User: Which surface of the bacterial Immunity protein 35 does this nanobody cover?

Target: MSLWRFDQVPNAATLTTRQVLEEKKPILVAVHYASDHSWAFLCGTTDDEKDARVIRLGEAHLLDPTIAGISTLPPGHRAYRSLVGGPWTKEKIED

Starting nanobody: EVQLVESGGGVVQPGGSLRLSCVASRITIGPFIMAWYRQTPGNQRDWLATINTEGKTKYADSVKGRFTVSRDNAKNTVYLQMNSLRPEDTALYYCRDSAGGYWGQGTLVTVSS

Folding the sequences together gives this model.
């Protein structure tokens, strides 16, 4: 059982892709948007709007509990890693 | 800070070729979709080409068949091979990662006789 470490409720909406959900592609990039405090969890395989899927933050955490490692990522920042379970590199998004 | 540095632009005659490079620093491009854009004065940046983490590519209709995007993750570099250049390809060319908030200064391509 993973501890809930996000400062938002598990039912908060997040963006991911069909490839993460259906093809089990790894989550390698996370974005925490400044405008609406929403998250995106991405695999780097698609930028097609038709592949976009909205899920709950709790569902993303169940899918990959290692995203808890960037639970403190501030809004307006992104994080990336080379593999699931690997270290996150965090950076501010300037645009 | 993340930097994407475009190079390889220049002046070329119509029908000519150029190869652009985009070298990234302080970011590892491996987990990112990488893309090329271009911009003419007074206009928005136009998307040209995308390459995903698995090497799959997409192109805007205006450049399909003439431009080829590629990546070398070991060199942290993305390339744009431009063939059969036309005067309307004259623009400032930029690369960008899929989750990026950064634009570099770009590299200028001028196609003129």
């Amino acid at each position: 059982m993973s501890l809930w470490r996000f400062d938002q409720v598990p039912n908060a909406a997040t963006l991911t892709t069909r490839q993460v959900l259906e093809e089990k592609k790894p989550i390698l990039v996370a974005v925490h948007y400044a405008s609406d405090h929403s998250w995106a969890f991405l695999c780097g395989t698609t930028d097609d709007e038709k592949d976009a899927r909205v899920i709950r933050l709790g569902e993303a955490h169940l899918l990959d509990p290692t995203i808890a490692g960037i639970s403190t990522l501030p809004p307006g920042h992104r994080a990336y890693r080379s593999l699931v379970g690997g270290p996150w590199t965090k950076e501010k998004i300037e645009d | 800070e993340v930097q994407l540095v475009e190079s390889g632009g220049g002046v070329v005659q119509p029908g000519g070729s150029l190869r652009l490079s985009c070298v990234a620093s302080r970011i590892t491009i491996g987990p990112f979709i990488m893309a090329w854009y271009r911009q003419t004065p007074g206009n928005q940046r136009d998307w040209l080409a995308t390459i995903n983490t698995e090497g799959k590519t997409k192109y805007a209709d205006s450049v399909k068949g003439r431009f080829t995007v590629s990546r070398d993750n070991a060199k942290n570099t993305v390339y744009l091979q431009m063939n059969s250049l036309r005067p309307e390809d004259t623009a400032l060319y930029y690369c960008r990662d899929s989750a990026g908030g950064y634009w570099g200064q770009g590299t200028l391509v001028t196609v003129s006789s």

Expert: It covers a strand surface that includes the target's Leu28, Val29, Arg78 and Tyr80, along with loop residues Lys25 and Gly44 to Asp47. Numbering runs sequentially along each chain, without an antibody scheme. All structures and binding outcomes here are computed, and none is measured.

User: What does the first trial, I27F/I33P in CDR1, do?

Expert: It is a predicted loss. In the parent, the best design so far, Ile27 rests on target Tyr80, and Ile33 on target Gly44, Thr46 and Asp47. The variant has no reliable placement. Proline may distort the backbone, but neither swap is tested alone.

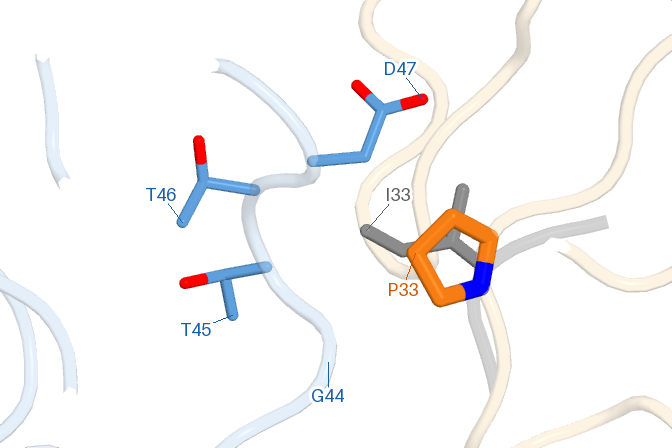
I33P beside target Gly44 to Asp47, with the old side chain gray, the new one orange and target residues blue. These views use one predicted model apiece and draw its polar contacts as dashes; the text counts only contacts that most of the models share.

User: And T28N/P31I, in the same loop?

Expert: That pair underperforms in silico. The parent's Thr28 makes a backbone hydrogen bond to target Tyr80, while Pro31 lies against target Leu28 and Tyr80. The new pose is uncertain; removing the proline may loosen CDR1.

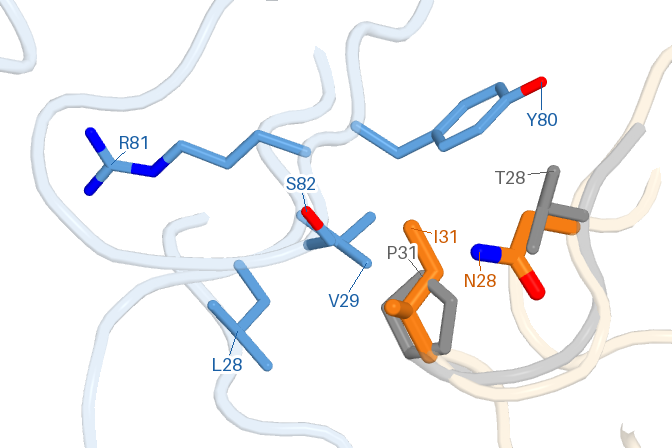
T28N/P31I overlaid on the parent's pose, near target Leu28 and Tyr80.

User: How about D97S/Y102M in CDR3?

Expert: It is expected to hurt. Binder Asp97 forms a salt bridge with target Arg78, and Tyr102 hydrogen-bonds to the backbone of target Lys92 and leans on Glu94. The replacements lack the charge and the ring, but no dependable pose shows what matters.

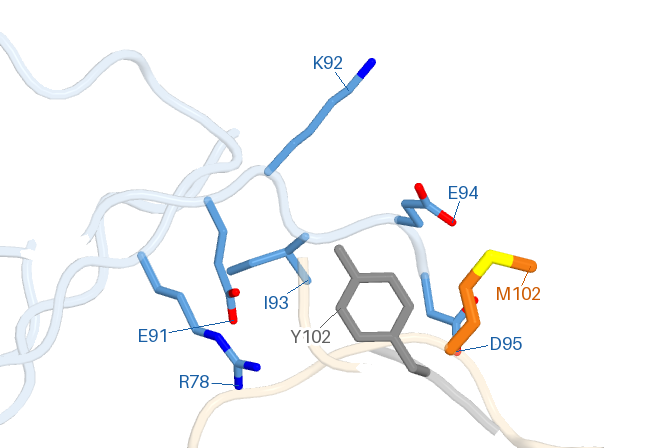
Y102M overlaid on the parent's pose, near target Lys92 and Glu94.

User: What about P31F/Y102N?

Expert: The variant is inferior by the score, and its placement is unresolved. Phenylalanine may be too bulky where binder Pro31 meets target Leu28 and Tyr80, while asparagine may fall short of the tyrosine's contacts.

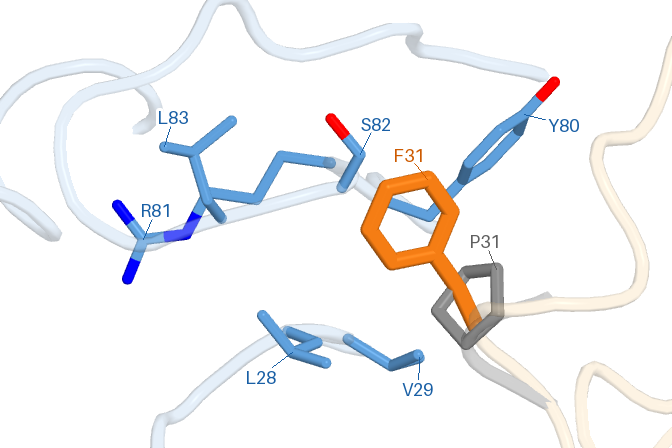
P31F overlaid on the parent's pose, near target Leu28 and Tyr80.

User: How does F32L/G101S fare?

Expert: It is predicted to be damaging. The parent's Phe32 sits against target Val29, Arg78 and Tyr80, whereas Gly101 only grazes target Asp95. Leucine may cover that patch less well than a flat ring, though its contacts cannot be assigned.

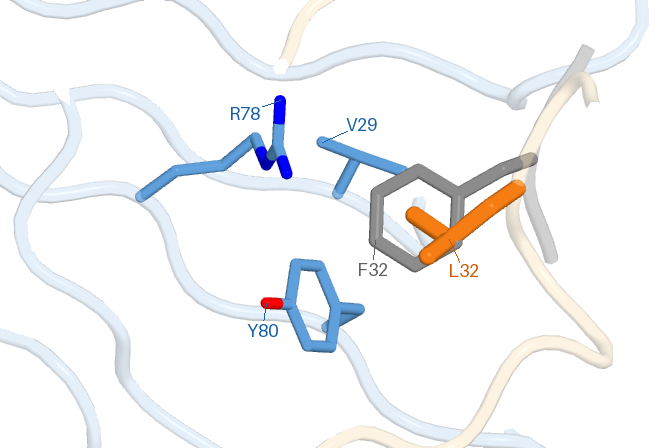
F32L beside target Val29, Arg78 and Tyr80.

User: And I27L/D97Y?

Expert: This is a predicted loss, with no trustworthy pose. Leucine reshapes the binder's contact with target Tyr80, and tyrosine puts a large ring where binder Asp97 pairs with target Arg78. Either could be responsible.

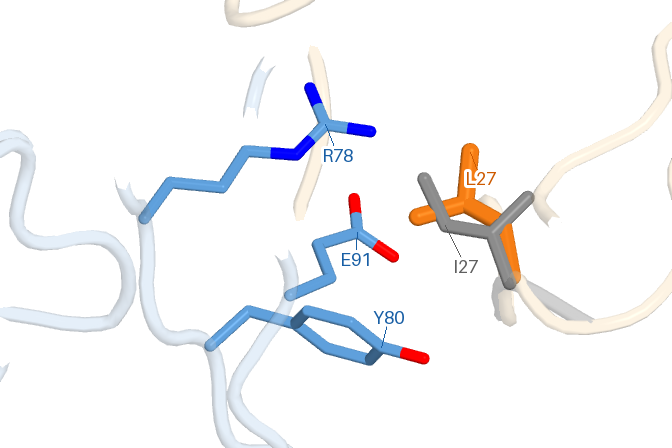
I27L overlaid on the parent's pose, near target Arg78, Tyr80 and Glu91.

User: What comes of R96P/G100L in CDR3?

Expert: It underperforms in silico. Binder Arg96 has no persistent target contact and Gly100 just brushes target Arg78, so the contacts explain little. The variant docks uncertainly, perhaps because the swaps restrict the loop's shape.

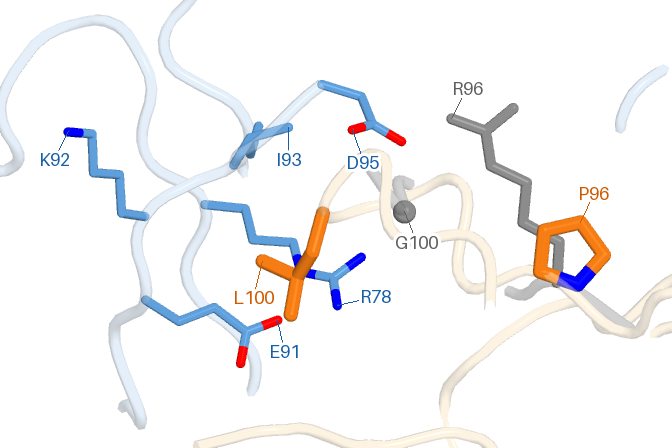
R96P/G100L overlaid on the parent's pose, near target Arg78, Ile93 and Asp95.

User: And R26L/G101D, across CDR1 and CDR3?

Expert: The pair is expected to hurt. Binder Arg26 skims target Tyr80 and Glu91, and Gly101 skims Asp95. Removing a positive charge and adding a negative one near these acids could be unfavorable, but there is no firm pose to confirm it.

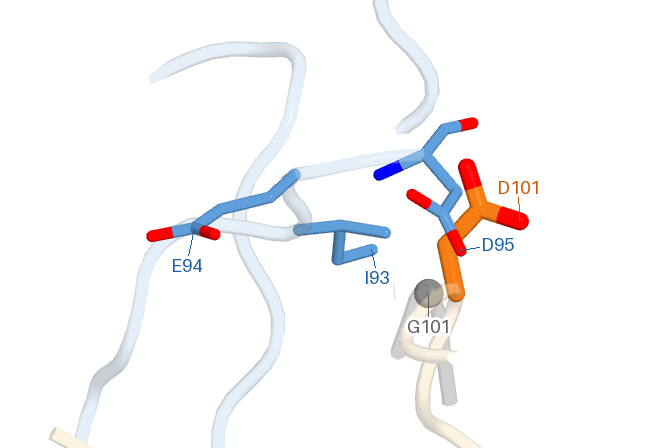
G101D overlaid on the parent's pose, near target Ile93, Glu94 and Asp95.

User: What happens with F32I/T53I?

Expert: It is inferior by the score, with no settled placement. The binder gives up its ring against target Val29, Arg78 and Tyr80. In CDR2, isoleucine also adds bulk where Thr53 fits against target Gly44 and hydrogen-bonds to its backbone.

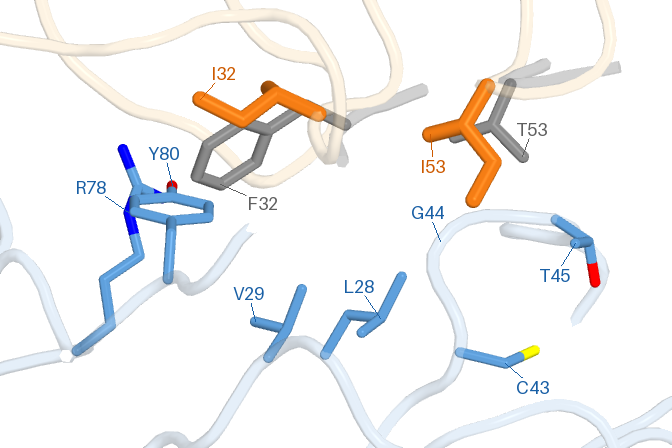
F32I/T53I beside target Val29, Gly44 and Tyr80.

User: And F32W/G100L?

Expert: This is predicted to be damaging. Tryptophan keeps the binder aromatic at position 32 but may crowd target Val29 and Tyr80. The pose is unclear, and the leucine replacing Gly100 near target Arg78 could equally be the cause.

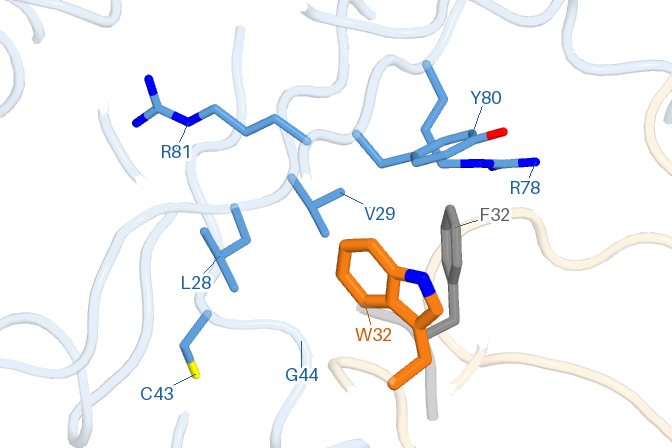
F32W beside target Val29, Arg78 and Tyr80.

User: What does T28D/Y102K do?

Expert: It gives a large predicted gain and becomes the parent. Binder Asp28 keeps the backbone hydrogen bond to target Tyr80. Lys102 gives up the tyrosine's contacts with target Lys92 and Glu94 and only brushes Ile93, so the contacts do not explain the gain. A positive charge may suit the nearby target Glu91, Glu94 and Asp95, but neither swap can take sole credit.

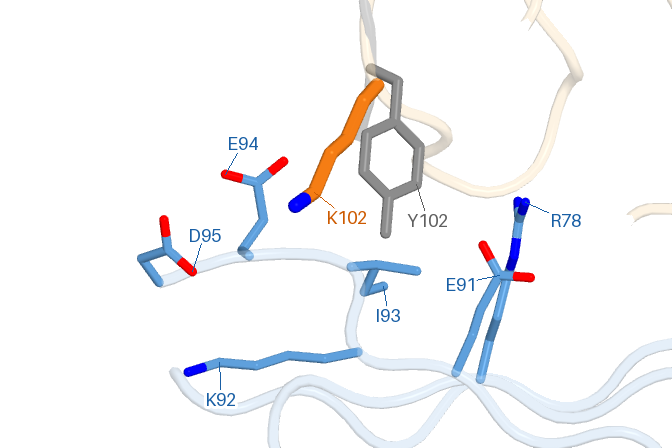
Y102K beside target Glu91 to Asp95.

User: How does F32E/T50N compare with this parent?

Expert: It is far inferior by the score and has no convincing pose. Glutamate puts a charge where the binder's ring meets target Val29 and Tyr80, which is probably costly even with Arg78 nearby. Binder Thr50, in CDR2, makes only glancing contact with target Asp47.

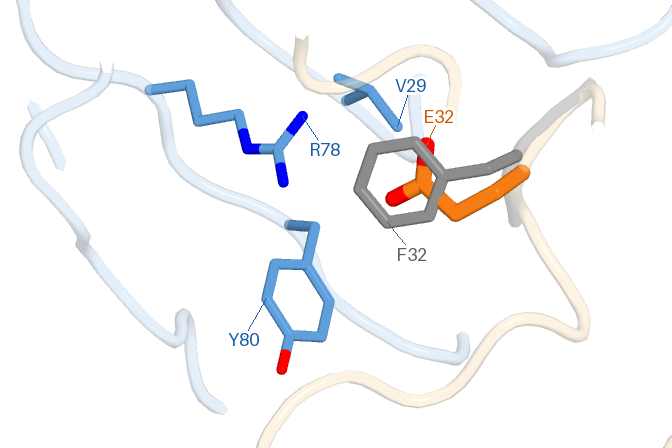
F32E overlaid on the parent's pose, near target Val29, Arg78 and Tyr80.

User: And T53V/D97V?

Expert: The pair is predicted to be tolerated, about level with the parent, which stays. Binder Val53 loses the hydroxyl's hydrogen bond to target Gly44 but keeps the backbone bond and the packing. Val97 loses the salt bridge and hardly reaches target Arg78. Neither lost bond seems essential here.

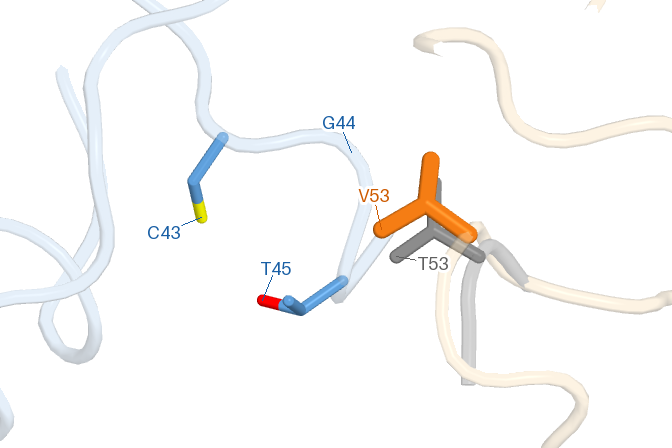
T53V beside target Cys43, Gly44 and Thr45.

User: What about I33A/K102L?

Expert: That is a large predicted loss. Alanine removes most of the side chain that the binder lays on target Gly44, Thr46 and Asp47, while leucine removes the charge near target Ile93 and its acidic neighbors. Both are plausible causes, and the new contacts are unknown.

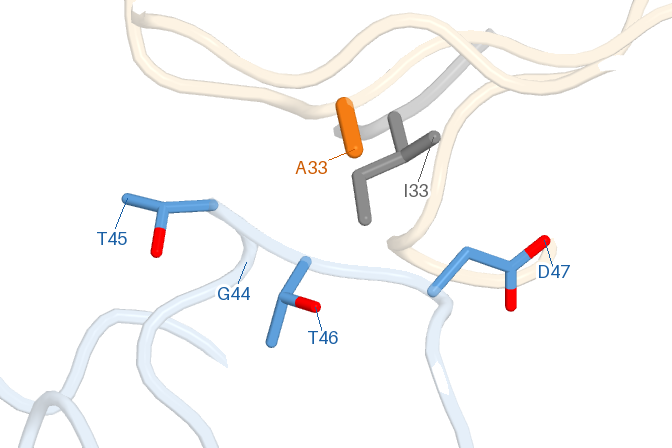
I33A beside target Gly44 to Asp47.

User: And I33P/S98G?

Expert: It underperforms badly in silico, with no clear placement. Binder Ser98 has no lasting target contact, so suspicion falls on losing Ile33 against the target's Gly44 loop, though glycine could also slacken CDR3.

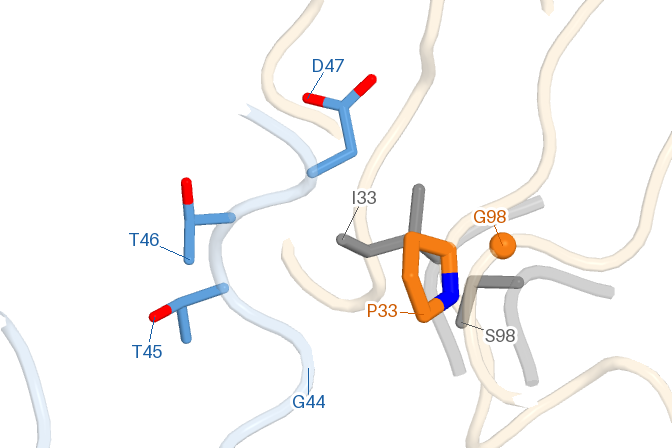
I33P/S98G with target Gly44 to Asp47.

User: How does F32M/E54K do?

Expert: It is expected to hurt greatly. Binder Glu54, in CDR2, forms a salt bridge with target Lys25, which a lysine would probably repel. Methionine also replaces the ring on target Val29, Arg78 and Tyr80. No reliable pose emerges to separate the effects.

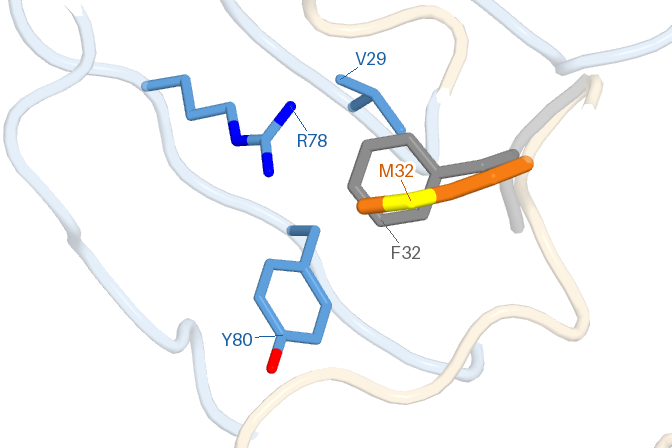
F32M overlaid on the parent's pose, near target Val29, Arg78 and Tyr80.

User: What about T50S/G100N?

Expert: It outperforms the parent in silico and replaces it. Binder Ser50 hydrogen-bonds to target Asp47, which threonine only grazed. Gly100 lightly touched target Arg78, Ile93 and Glu94; Asn100 hydrogen-bonds to target Tyr33, rests on Ile93 and makes a backbone-to-backbone bond with Glu94. Binder Pro31 also reaches target Arg81, and Trp103 gains a backbone hydrogen bond to target Glu94. Small polar groups seem to suit these sites, though the credit is shared.

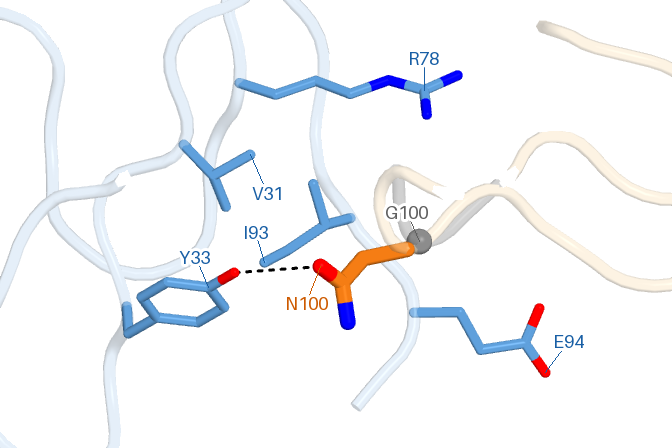
G100N beside target Tyr33, Arg78, Ile93 and Glu94.

User: And T53D/D97L?

Expert: It is predicted to be advantageous and becomes the parent. Binder Asp53 trades the threonine's bonds to target Gly44 for a salt bridge with Lys25 and contact with Thr45. Leu97 gives up the bridge to target Arg78 and lies on Tyr80, a good partner for a hydrophobic side chain.

The pose shifts too. Binder Val2 meets target Tyr80, Ile27 reaches Arg81, and Glu1 comes near the like-charged Glu91. Binder Asp28 and Pro31 leave target Tyr80, and Pro31 also leaves Arg81. The gain may reflect this whole rearrangement.

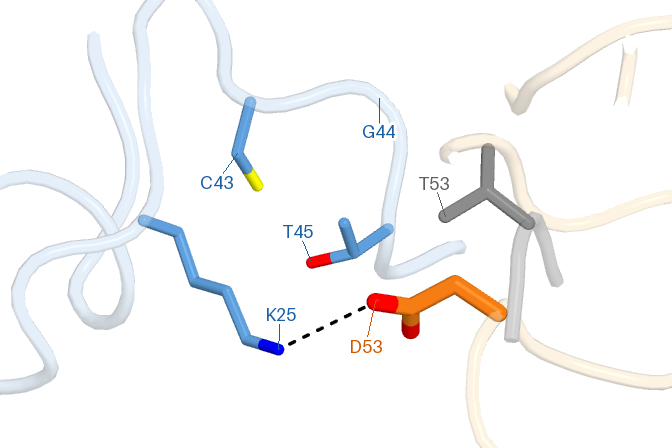
T53D beside target Lys25, Gly44 and Thr45.

User: Which design is best overall?

Expert: It is this parent, carrying T28D/T50S/T53D/D97L/G100N/Y102K. It is far superior to the start by the score, and its interface is predicted with confidence.

Final nanobody: EVQLVESGGGVVQPGGSLRLSCVASRIDIGPFIMAWYRQTPGNQRDWLASINDEGKTKYADSVKGRFTVSRDNAKNTVYLQMNSLRPEDTALYYCRLSANGKWGQGTLVTVSS

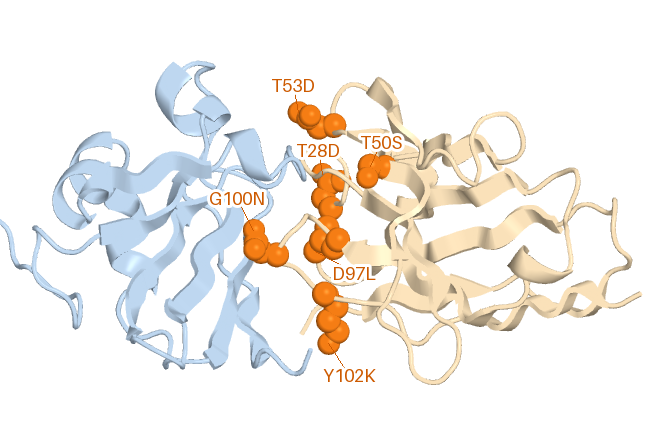
The final complex, with the target pale blue, the binder pale orange and changed side chains as orange spheres.

User: What does this target want from a binder?

Expert: The predictions favor a hydrophobic center with matched polar edges. In the final pose, binder Val2, Ile27 and Leu97 cover target Tyr80. Binder Pro31 and Phe32 lie on target Leu28, with Phe32 also on Val29 and Gly44. Binder Ile33 lines the target's Thr45 to Asp47 and pairs its backbone with Gly44.

At the edges, they favor acids at binder positions 53 and 54 for target Lys25, and a small hydroxyl at 50 and a lysine at 58 for target Asp47. Binder Arg96 pairs with target Asp95, and Lys102 lies against target Glu91. Binder Asp28, Asn100 and Lys102 make backbone hydrogen bonds with target Ser82, Arg78 and Tyr80, respectively, while a salt bridge to Arg78 appears dispensable.

They disfavor replacing binder Pro31, Phe32 or Ile33, placing leucine at 100, or reversing the charge at 54. Every swap comes paired with another, so these preferences for single positions remain inferences.